# Tuning a nanobody against an antibiotic biosynthesis monooxygenase

The target, an antibiotic biosynthesis monooxygenase from Actinomycetota: MTVVLAVTWVAREGEGDAVAALLRQLMPLSRAEPGCLQYDAHRDPEEPNTFFLFERYADDDALDAHSGSDYFRELVLGQALPLLASRQRTTLTPLT

The starting nanobody, numbered sequentially along its chain: QVQLVESGGGLVQAGGSLRLSCAASGFVSRIFATGWYRQAPGKEREFVAAIVRAGGTTYYADSVKGRFTISRDNAKNTVYLQMNSLKPEDTAVYYCAVDLNMSLTEEEGYDYWGQGTQVTVSS

Co-folded model of the target and the binder:
Amino acid sequence: MTVVLAVTWVAREGEGDAVAALLRQLMPLSRAEPGCLQYDAHRDPEEPNTFFLFERYADDDALDAHSGSDYFRELVLGQALPLLASRQRTTLTPLT
Amino acid sequence: QVQLVESGGGLVQAGGSLRLSCAASGFVSRIFATGWYRQAPGKEREFVAAIVRAGGTTYYADSVKGRFTISRDNAKNTVYLQMNSLKPEDTAVYYCAVDLNMSLTEEEGYDYWGQGTQVTVSS
Repeated sequence: MTVVLAVTWVAREGEGDAVAALLRQLMPLSRAEPGCLQYDAHRDPEEPNTFFLFERYADDDALDAHSGSDYFRELVLGQALPLLASRQRTTLTPLT
Repeated sequence: QVQLVESGGGLVQAGGSLRLSCAASGFVSRIFATGWYRQAPGKEREFVAAIVRAGGTTYYADSVKGRFTISRDNAKNTVYLQMNSLKPEDTAVYYCAVDLNMSLTEEEGYDYWGQGTQVTVSS
């Protein structure tokens, strides 16, 4: 069953550009995963420390492959999270 | 959504060992990480350890590093806390909690909590 995530990241003051740069690295790495159906990052033009990610994975195993990857550990856990003031993740079901 | 049951608490002498278990049920595939927190009487609840479900990355409070080991068995949806070289200061109610939002060490971001298991370390 497709897993759909809506993710909001808010960078700490002064860290918005660093978070944007990390997301630019994450998009091609994530999109290269066989089970990653969609990975799109967006920056709020009026709140430039706020980012929205829309992600779709083929199933739970595909999400686990993403979350368990070496680049997720290095870029997300090791670099992005320390730069964030807040983060929220919502799991969604497609309206069909 | 997620139900948690802790077990393995008890009374042990200083220098001894205990192993806590946290069994999860319900929407377990949504869990990003599982953590252990503890609360001694009259104190605020404090972070002990956490493990990321998919990759197995671990985090520890400085006070337990080298003595406690967190691990998981994803097939059983169970997380363990091996507590070695226990000290009287480790006496507390230990809670497991699940983290859906990548809070890791930030207590307020944990979504579901167990009822707790008592650990008492006598001198």

Every structure and binding outcome here was computed, and none was measured.

## 1. Asn101→Leu

The nanobody's Asn101, in CDR3, hydrogen-bonded to the backbone of target Arg89. The leucine variant's predicted grip loosened. Leucine rested against target Gln88 and Arg89 but lost the hydrogen bond, which greasy contact apparently could not replace.

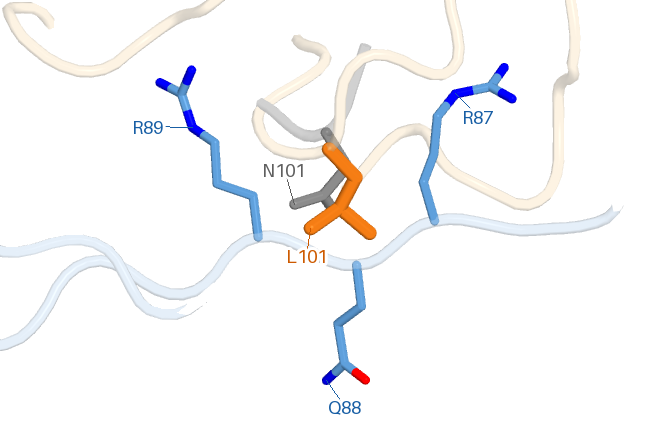
Asn101→Leu beside target Arg87, Gln88 and Arg89, with the old side chain gray, the new one orange and target residues blue. Dashes in these pictures mark polar contacts in a single prediction; only those that persist from model to model count as bonds in the text.

## 2. Asn101→Gln

This candidate lengthened the same Arg89-binding amide by one carbon. My guess from the model is that the swap strengthened binding. Glutamine kept the hydrogen bond and also leaned on target Arg89, probably thanks to its extra reach. Elsewhere, nanobody Leu104 met target Leu81, while nanobody Ser103 lost a backbone bond to target Arg87. Gln101 entered the baseline.

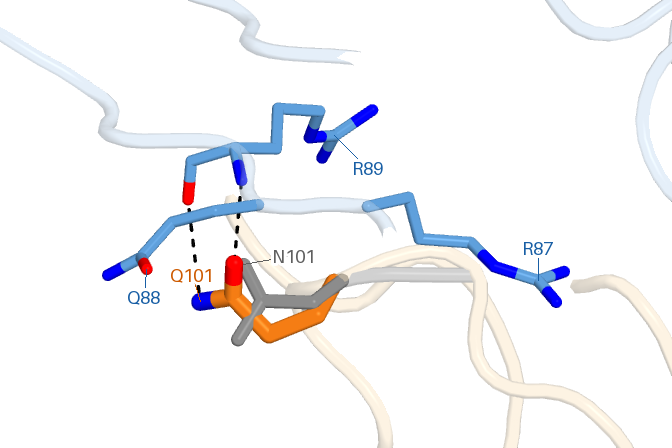
Asn101→Gln beside target Arg87, Gln88 and Arg89.

## 3. Arg53→Tyr

In CDR2, Arg53 formed a salt bridge with Asp64 on a target helix. With tyrosine there, predicted recognition was far poorer. The ring still touched Asp64, but a neutral side chain cannot supply the charge pairing that this acidic spot seems to need.

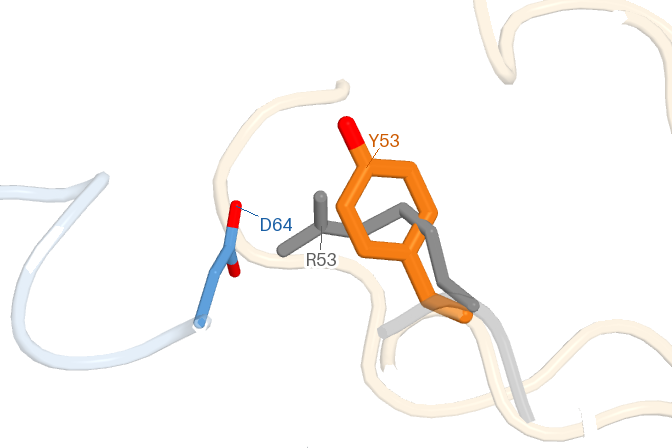
Arg53→Tyr beside target Asp64.

## 4. Gln101→Asp

The baseline's Gln101 both touched target Arg89 and hydrogen-bonded to its backbone. One would expect the aspartate variant to bind more weakly. The contact survived, but the bond did not. An acid near an arginine looks attractive, yet aspartate cannot donate a hydrogen bond to a backbone carbonyl, which was likely the amide's job.

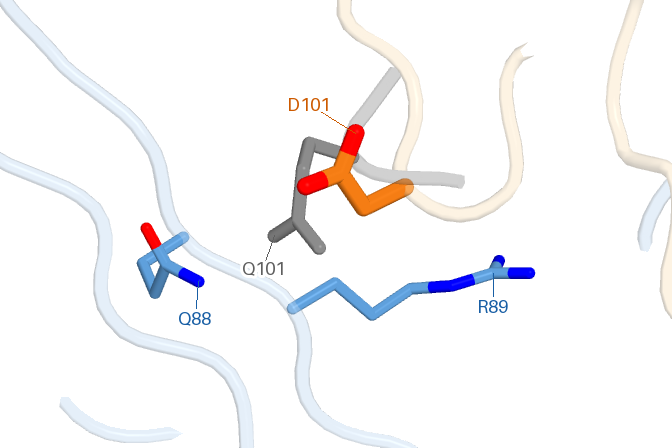
Gln101→Asp beside target Gln88 and Arg89.

## 5. Met102→Gln

Met102 in CDR3 lay against target Phe72 and Leu81, with a backbone hydrogen bond to target Arg87. The glutamine variant's modelled hold slackened. It kept that bond and touched Leu81 and Arg87, but left Phe72. A polar amide probably suits this oily patch less than methionine does.

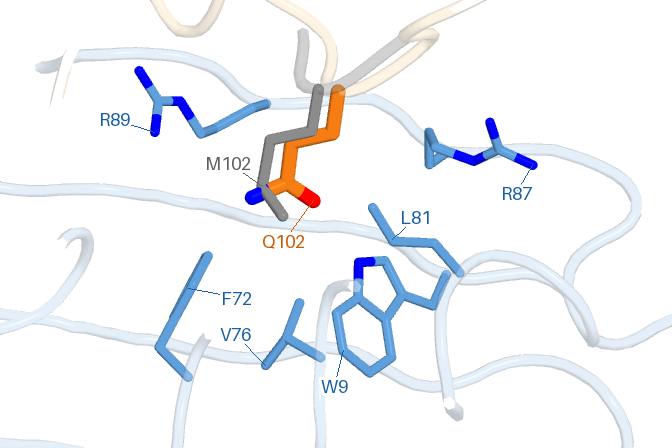
Met102→Gln among target Trp9, Phe72, Val76, Leu81, Arg87 and Arg89.

## 6. Arg30→Ser

CDR1's Arg30 only grazed target Arg89 and Thr91. The prediction was that serine strengthened binding. Ser30 made a backbone hydrogen bond to Arg89 and sat against Thr91. Nanobody Phe27, Phe32 and Gln101 also gained contacts along that strand, although nanobody Ser29 lost its bond to target Asp60.

Removing a long, positive side chain near Arg89 may have let the loop settle closer. Ser30 joined the baseline.

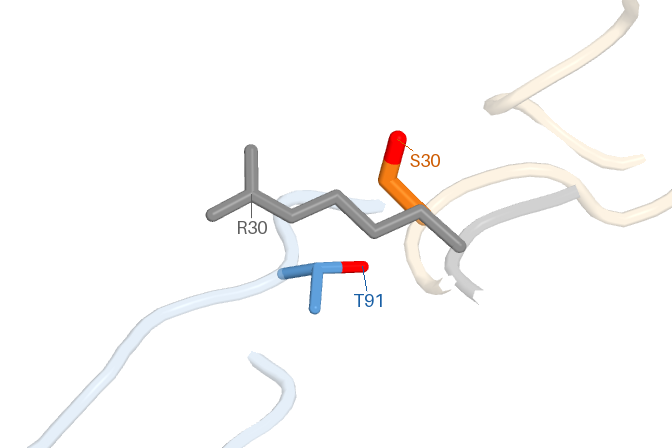
Arg30→Ser beside target Thr91.

## 7. Leu104→Ile

Leu104 in CDR3 rested on target Leu81. In the isoleucine variant, computed recognition was essentially intact. The new side chain merely brushed target Leu77 and Leu81, suggesting that close packing here mattered little. The baseline kept leucine.

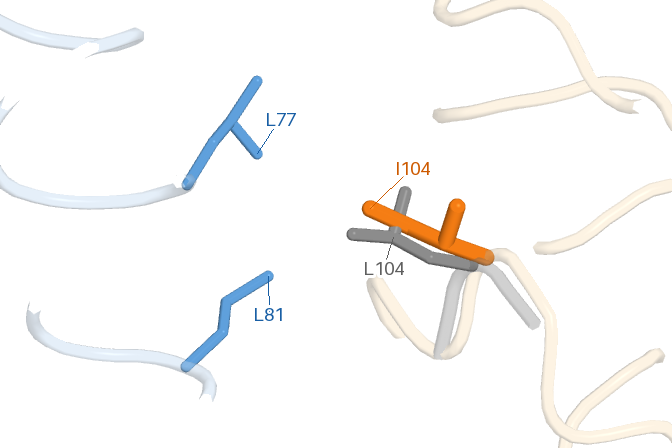
Leu104→Ile beside target Leu77 and Leu81.

## 8. Phe32→Lys

The CDR1 ring of Phe32 nestled against target Phe72, Leu77 and Arg89. The lysine variant would be expected to bind far more weakly, and the model could not place it confidently. That leaves no new contacts to interpret, but a positive charge among hydrophobic residues and beside an arginine is plausibly costly.

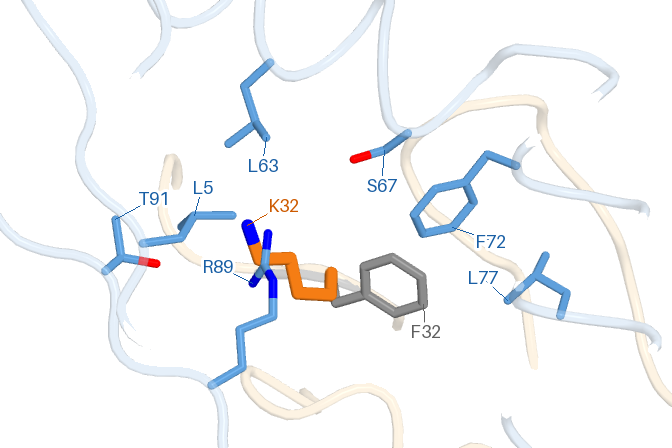
Phe32→Lys laid onto the earlier design's pose, among target Leu5, Leu63, Ser67, Phe72, Leu77, Arg89 and Thr91.

## 9. Met102→Phe

By now, the nanobody's Met102 touched target Phe72, Leu81 and Arg89, and its backbone still bonded to Arg87. With phenylalanine, the predicted grip loosened sharply. The ring reached Phe72, Arg87 and Arg89 but not Leu81, and nanobody Phe32 lost contact with Arg89. Hydrophobicity alone was apparently insufficient, as a rigid ring may crowd a space that flexible methionine fits.

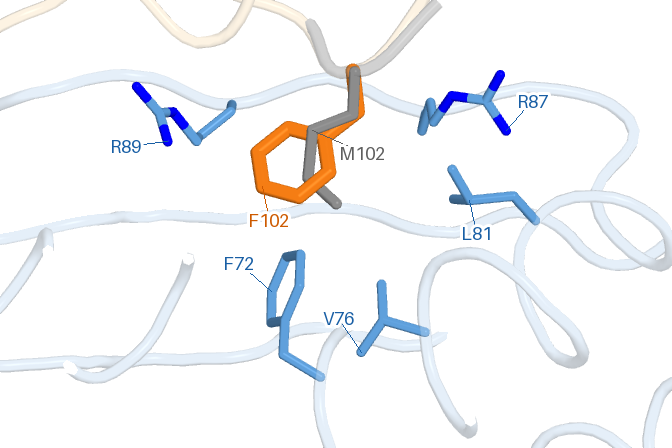
Met102→Phe among target Phe72, Val76, Leu81, Arg87 and Arg89.

## 10. Ser103→Gly

Ser103 in CDR3 only skimmed target Arg87. Going by the model, glycine left binding about unchanged. It skimmed Arg87 too, so the serine side chain probably contributed little. Serine stayed in the baseline.

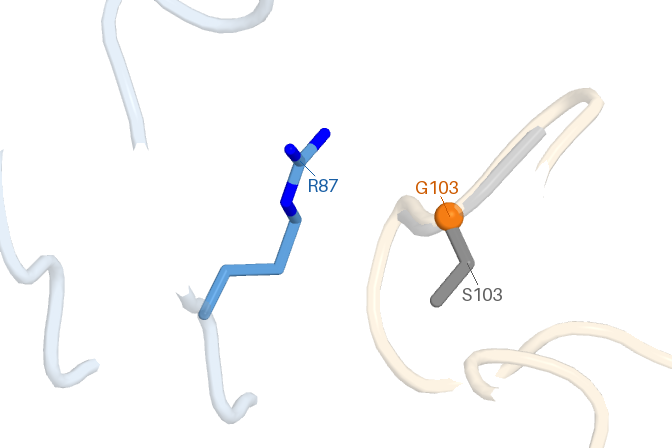
Ser103→Gly beside target Arg87.

## 11. Phe32→Leu

This swap put a smaller hydrophobic side chain where the nanobody's ring met target Phe72, Leu77 and Arg89. Predicted recognition was much poorer, and no reliable binding pose emerged. Taken with the lysine result, this suggests that the site depends on a broad, flat aromatic surface.

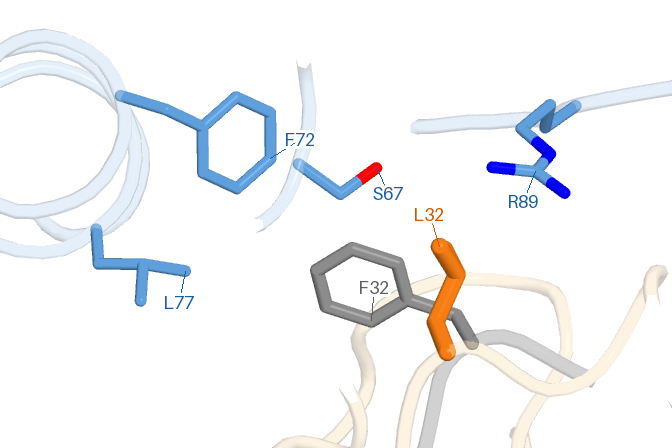
Phe32→Leu among target Ser67, Phe72, Leu77 and Arg89.

## 12. Ser103→Arg

Here the nanobody's serine, in passing contact with target Arg87, gave way to a long, charged residue. One would expect this variant to bind less tightly than the baseline. Yet Arg103 lay against Arg87 and hydrogen-bonded to its backbone, and nanobody Glu106 gained a salt bridge to it. These contacts do not explain the decline, though repulsion between the arginines might.

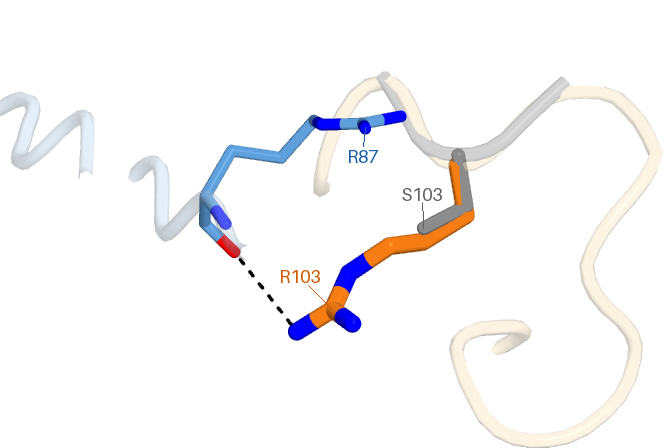
Arg103 replacing Ser103 beside target Arg87.

## 13. Ala54→Gly

CDR2's Ala54 pressed against target Asp64 and Ser67. The glycine variant's computed grip tightened. Gly54 barely reached target Asp64 and Gly68, but in CDR1, Phe27 gained target Thr93, while Ser29 met target Val3 and recovered its bond to Asp60. In CDR3, Met102 and Leu104 let go of target Phe72 and Leu81, respectively.

Dropping the methyl group may have allowed the nanobody to reseat against the helix. Gly54 was carried into the baseline.

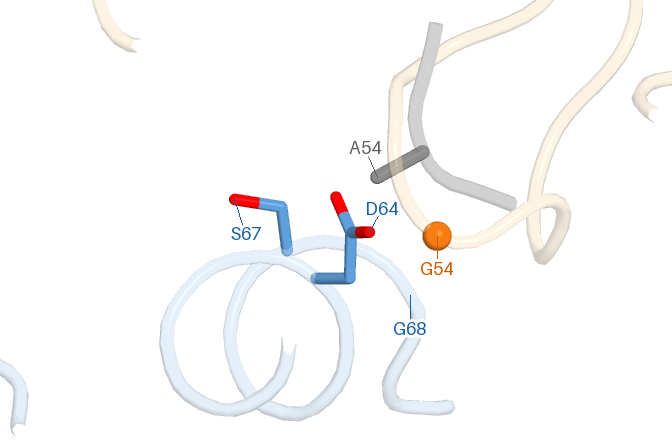
Ala54→Gly beside target Asp64, Ser67 and Gly68.

## 14. Arg53→Tyr

In the updated baseline, Arg53 formed salt bridges with target Asp60 and Asp64, bonded to Asp60's backbone, and touched Leu63 and Ser67. It also sat near the like charge of target Arg89. I would predict that tyrosine greatly weakened binding. The ring only brushed Ser67, and nanobody Phe27, Ser29 and Thr57 all lost contacts. Pairing with the aspartates seemingly outweighed any repulsion from Arg89.

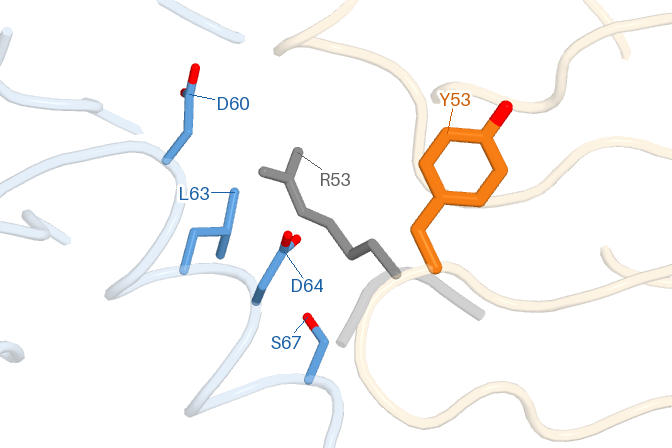
Arg53→Tyr among target Asp60, Leu63, Asp64 and Ser67.

## 15. Gly56→Lys

Gly56 in CDR2 made only glancing contact with target Gly68 and Arg73. With lysine, modelled recognition stayed about the same. Lys56 rested on Gly68 without forming a salt bridge, so this position probably has room for a side chain but little use for this one. The baseline retained glycine.

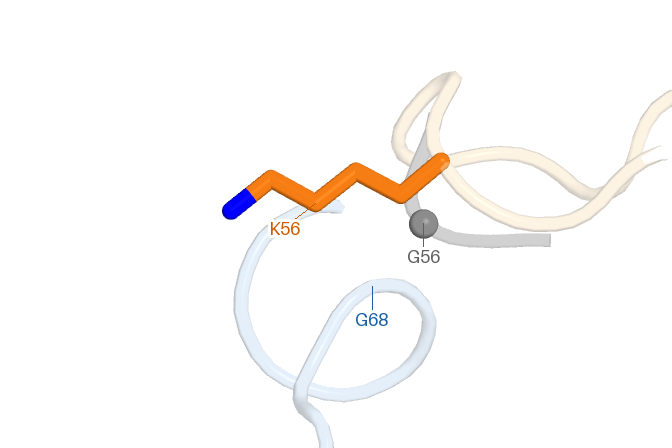
Gly56→Lys beside target Gly68.

## 16. Gly54→Met

The nanobody's Gly54 hardly touched target Asp64 and Gly68. The methionine variant would be expected to bind much more weakly. Met54 pressed on target Asp64 and Ser67, as alanine had, while nanobody Arg53 lost its bond to Asp60's backbone and CDR1 lost target Val3 and Thr93. A side chain here likely acts as a wedge, with greater bulk costing more.

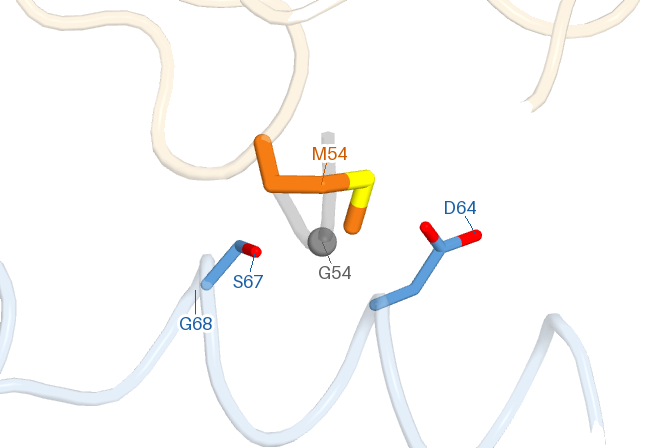
Gly54→Met beside target Asp64, Ser67 and Gly68.

## 17. Met102→Arg

At this stage, the nanobody's Met102 held the target through its backbone bond to Arg87. With arginine, the predicted grip became far looser, and the model found no trustworthy pose. Methionine's side chain may have looked dispensable, but a long cation probably sits badly near target Phe72 and Arg89.

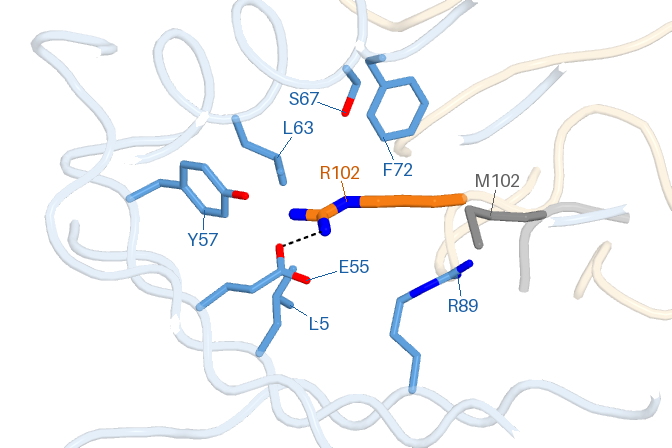
Met102→Arg among target Leu5, Glu55, Tyr57, Leu63, Ser67, Phe72 and Arg89.

## What this target wants

The best design carried Arg30→Ser + Ala54→Gly + Asn101→Gln. It had a confidently modelled interface and was predicted to bind far better than the starting nanobody.

Its sequence: QVQLVESGGGLVQAGGSLRLSCAASGFVSSIFATGWYRQAPGKEREFVAAIVRGGGTTYYADSVKGRFTISRDNAKNTVYLQMNSLKPEDTAVYYCAVDLQMSLTEEEGYDYWGQGTQVTVSS

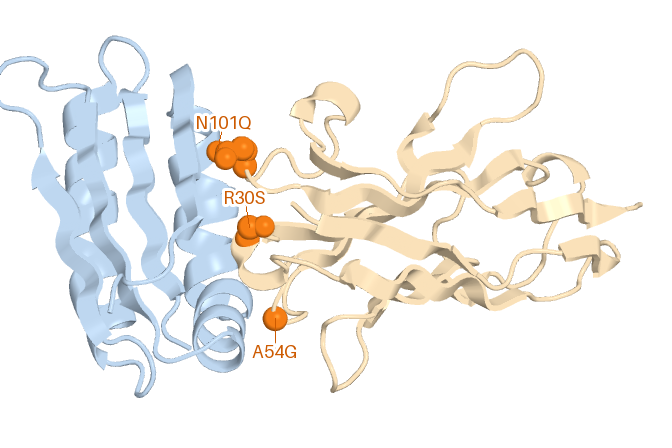
The final complex, with the target pale blue, the nanobody pale orange and side chains that differ from the start as orange spheres.

Along the target strand from Arg87 to Thr91, the predictions favor hydrogen bonds involving the backbone, made by nanobody Ser30, Leu100, Gln101 and Met102. Position 101 did best with a long amide, position 102 with flexible, hydrophobic methionine, and position 30 with small, neutral serine.

On the target's helices, they favor the aromatic nanobody Phe32 against Phe72 and Leu77, and the positive nanobody Arg53 against Asp60 and Asp64, with glycine at 54 leaving room. The nanobody's framework Arg72 also paired with Asp64, though it was never varied.

Nanobody positions 56 and 104 tolerated the swaps tried, and 103 tolerated glycine. The predictions argue against losing the ring at 32, the charge at 53 or the side-chain hydrogen bond at 101. They also discourage bulk at 54, a ring or polar group at 102, and arginine at 30 or 103, close to the target's own arginines.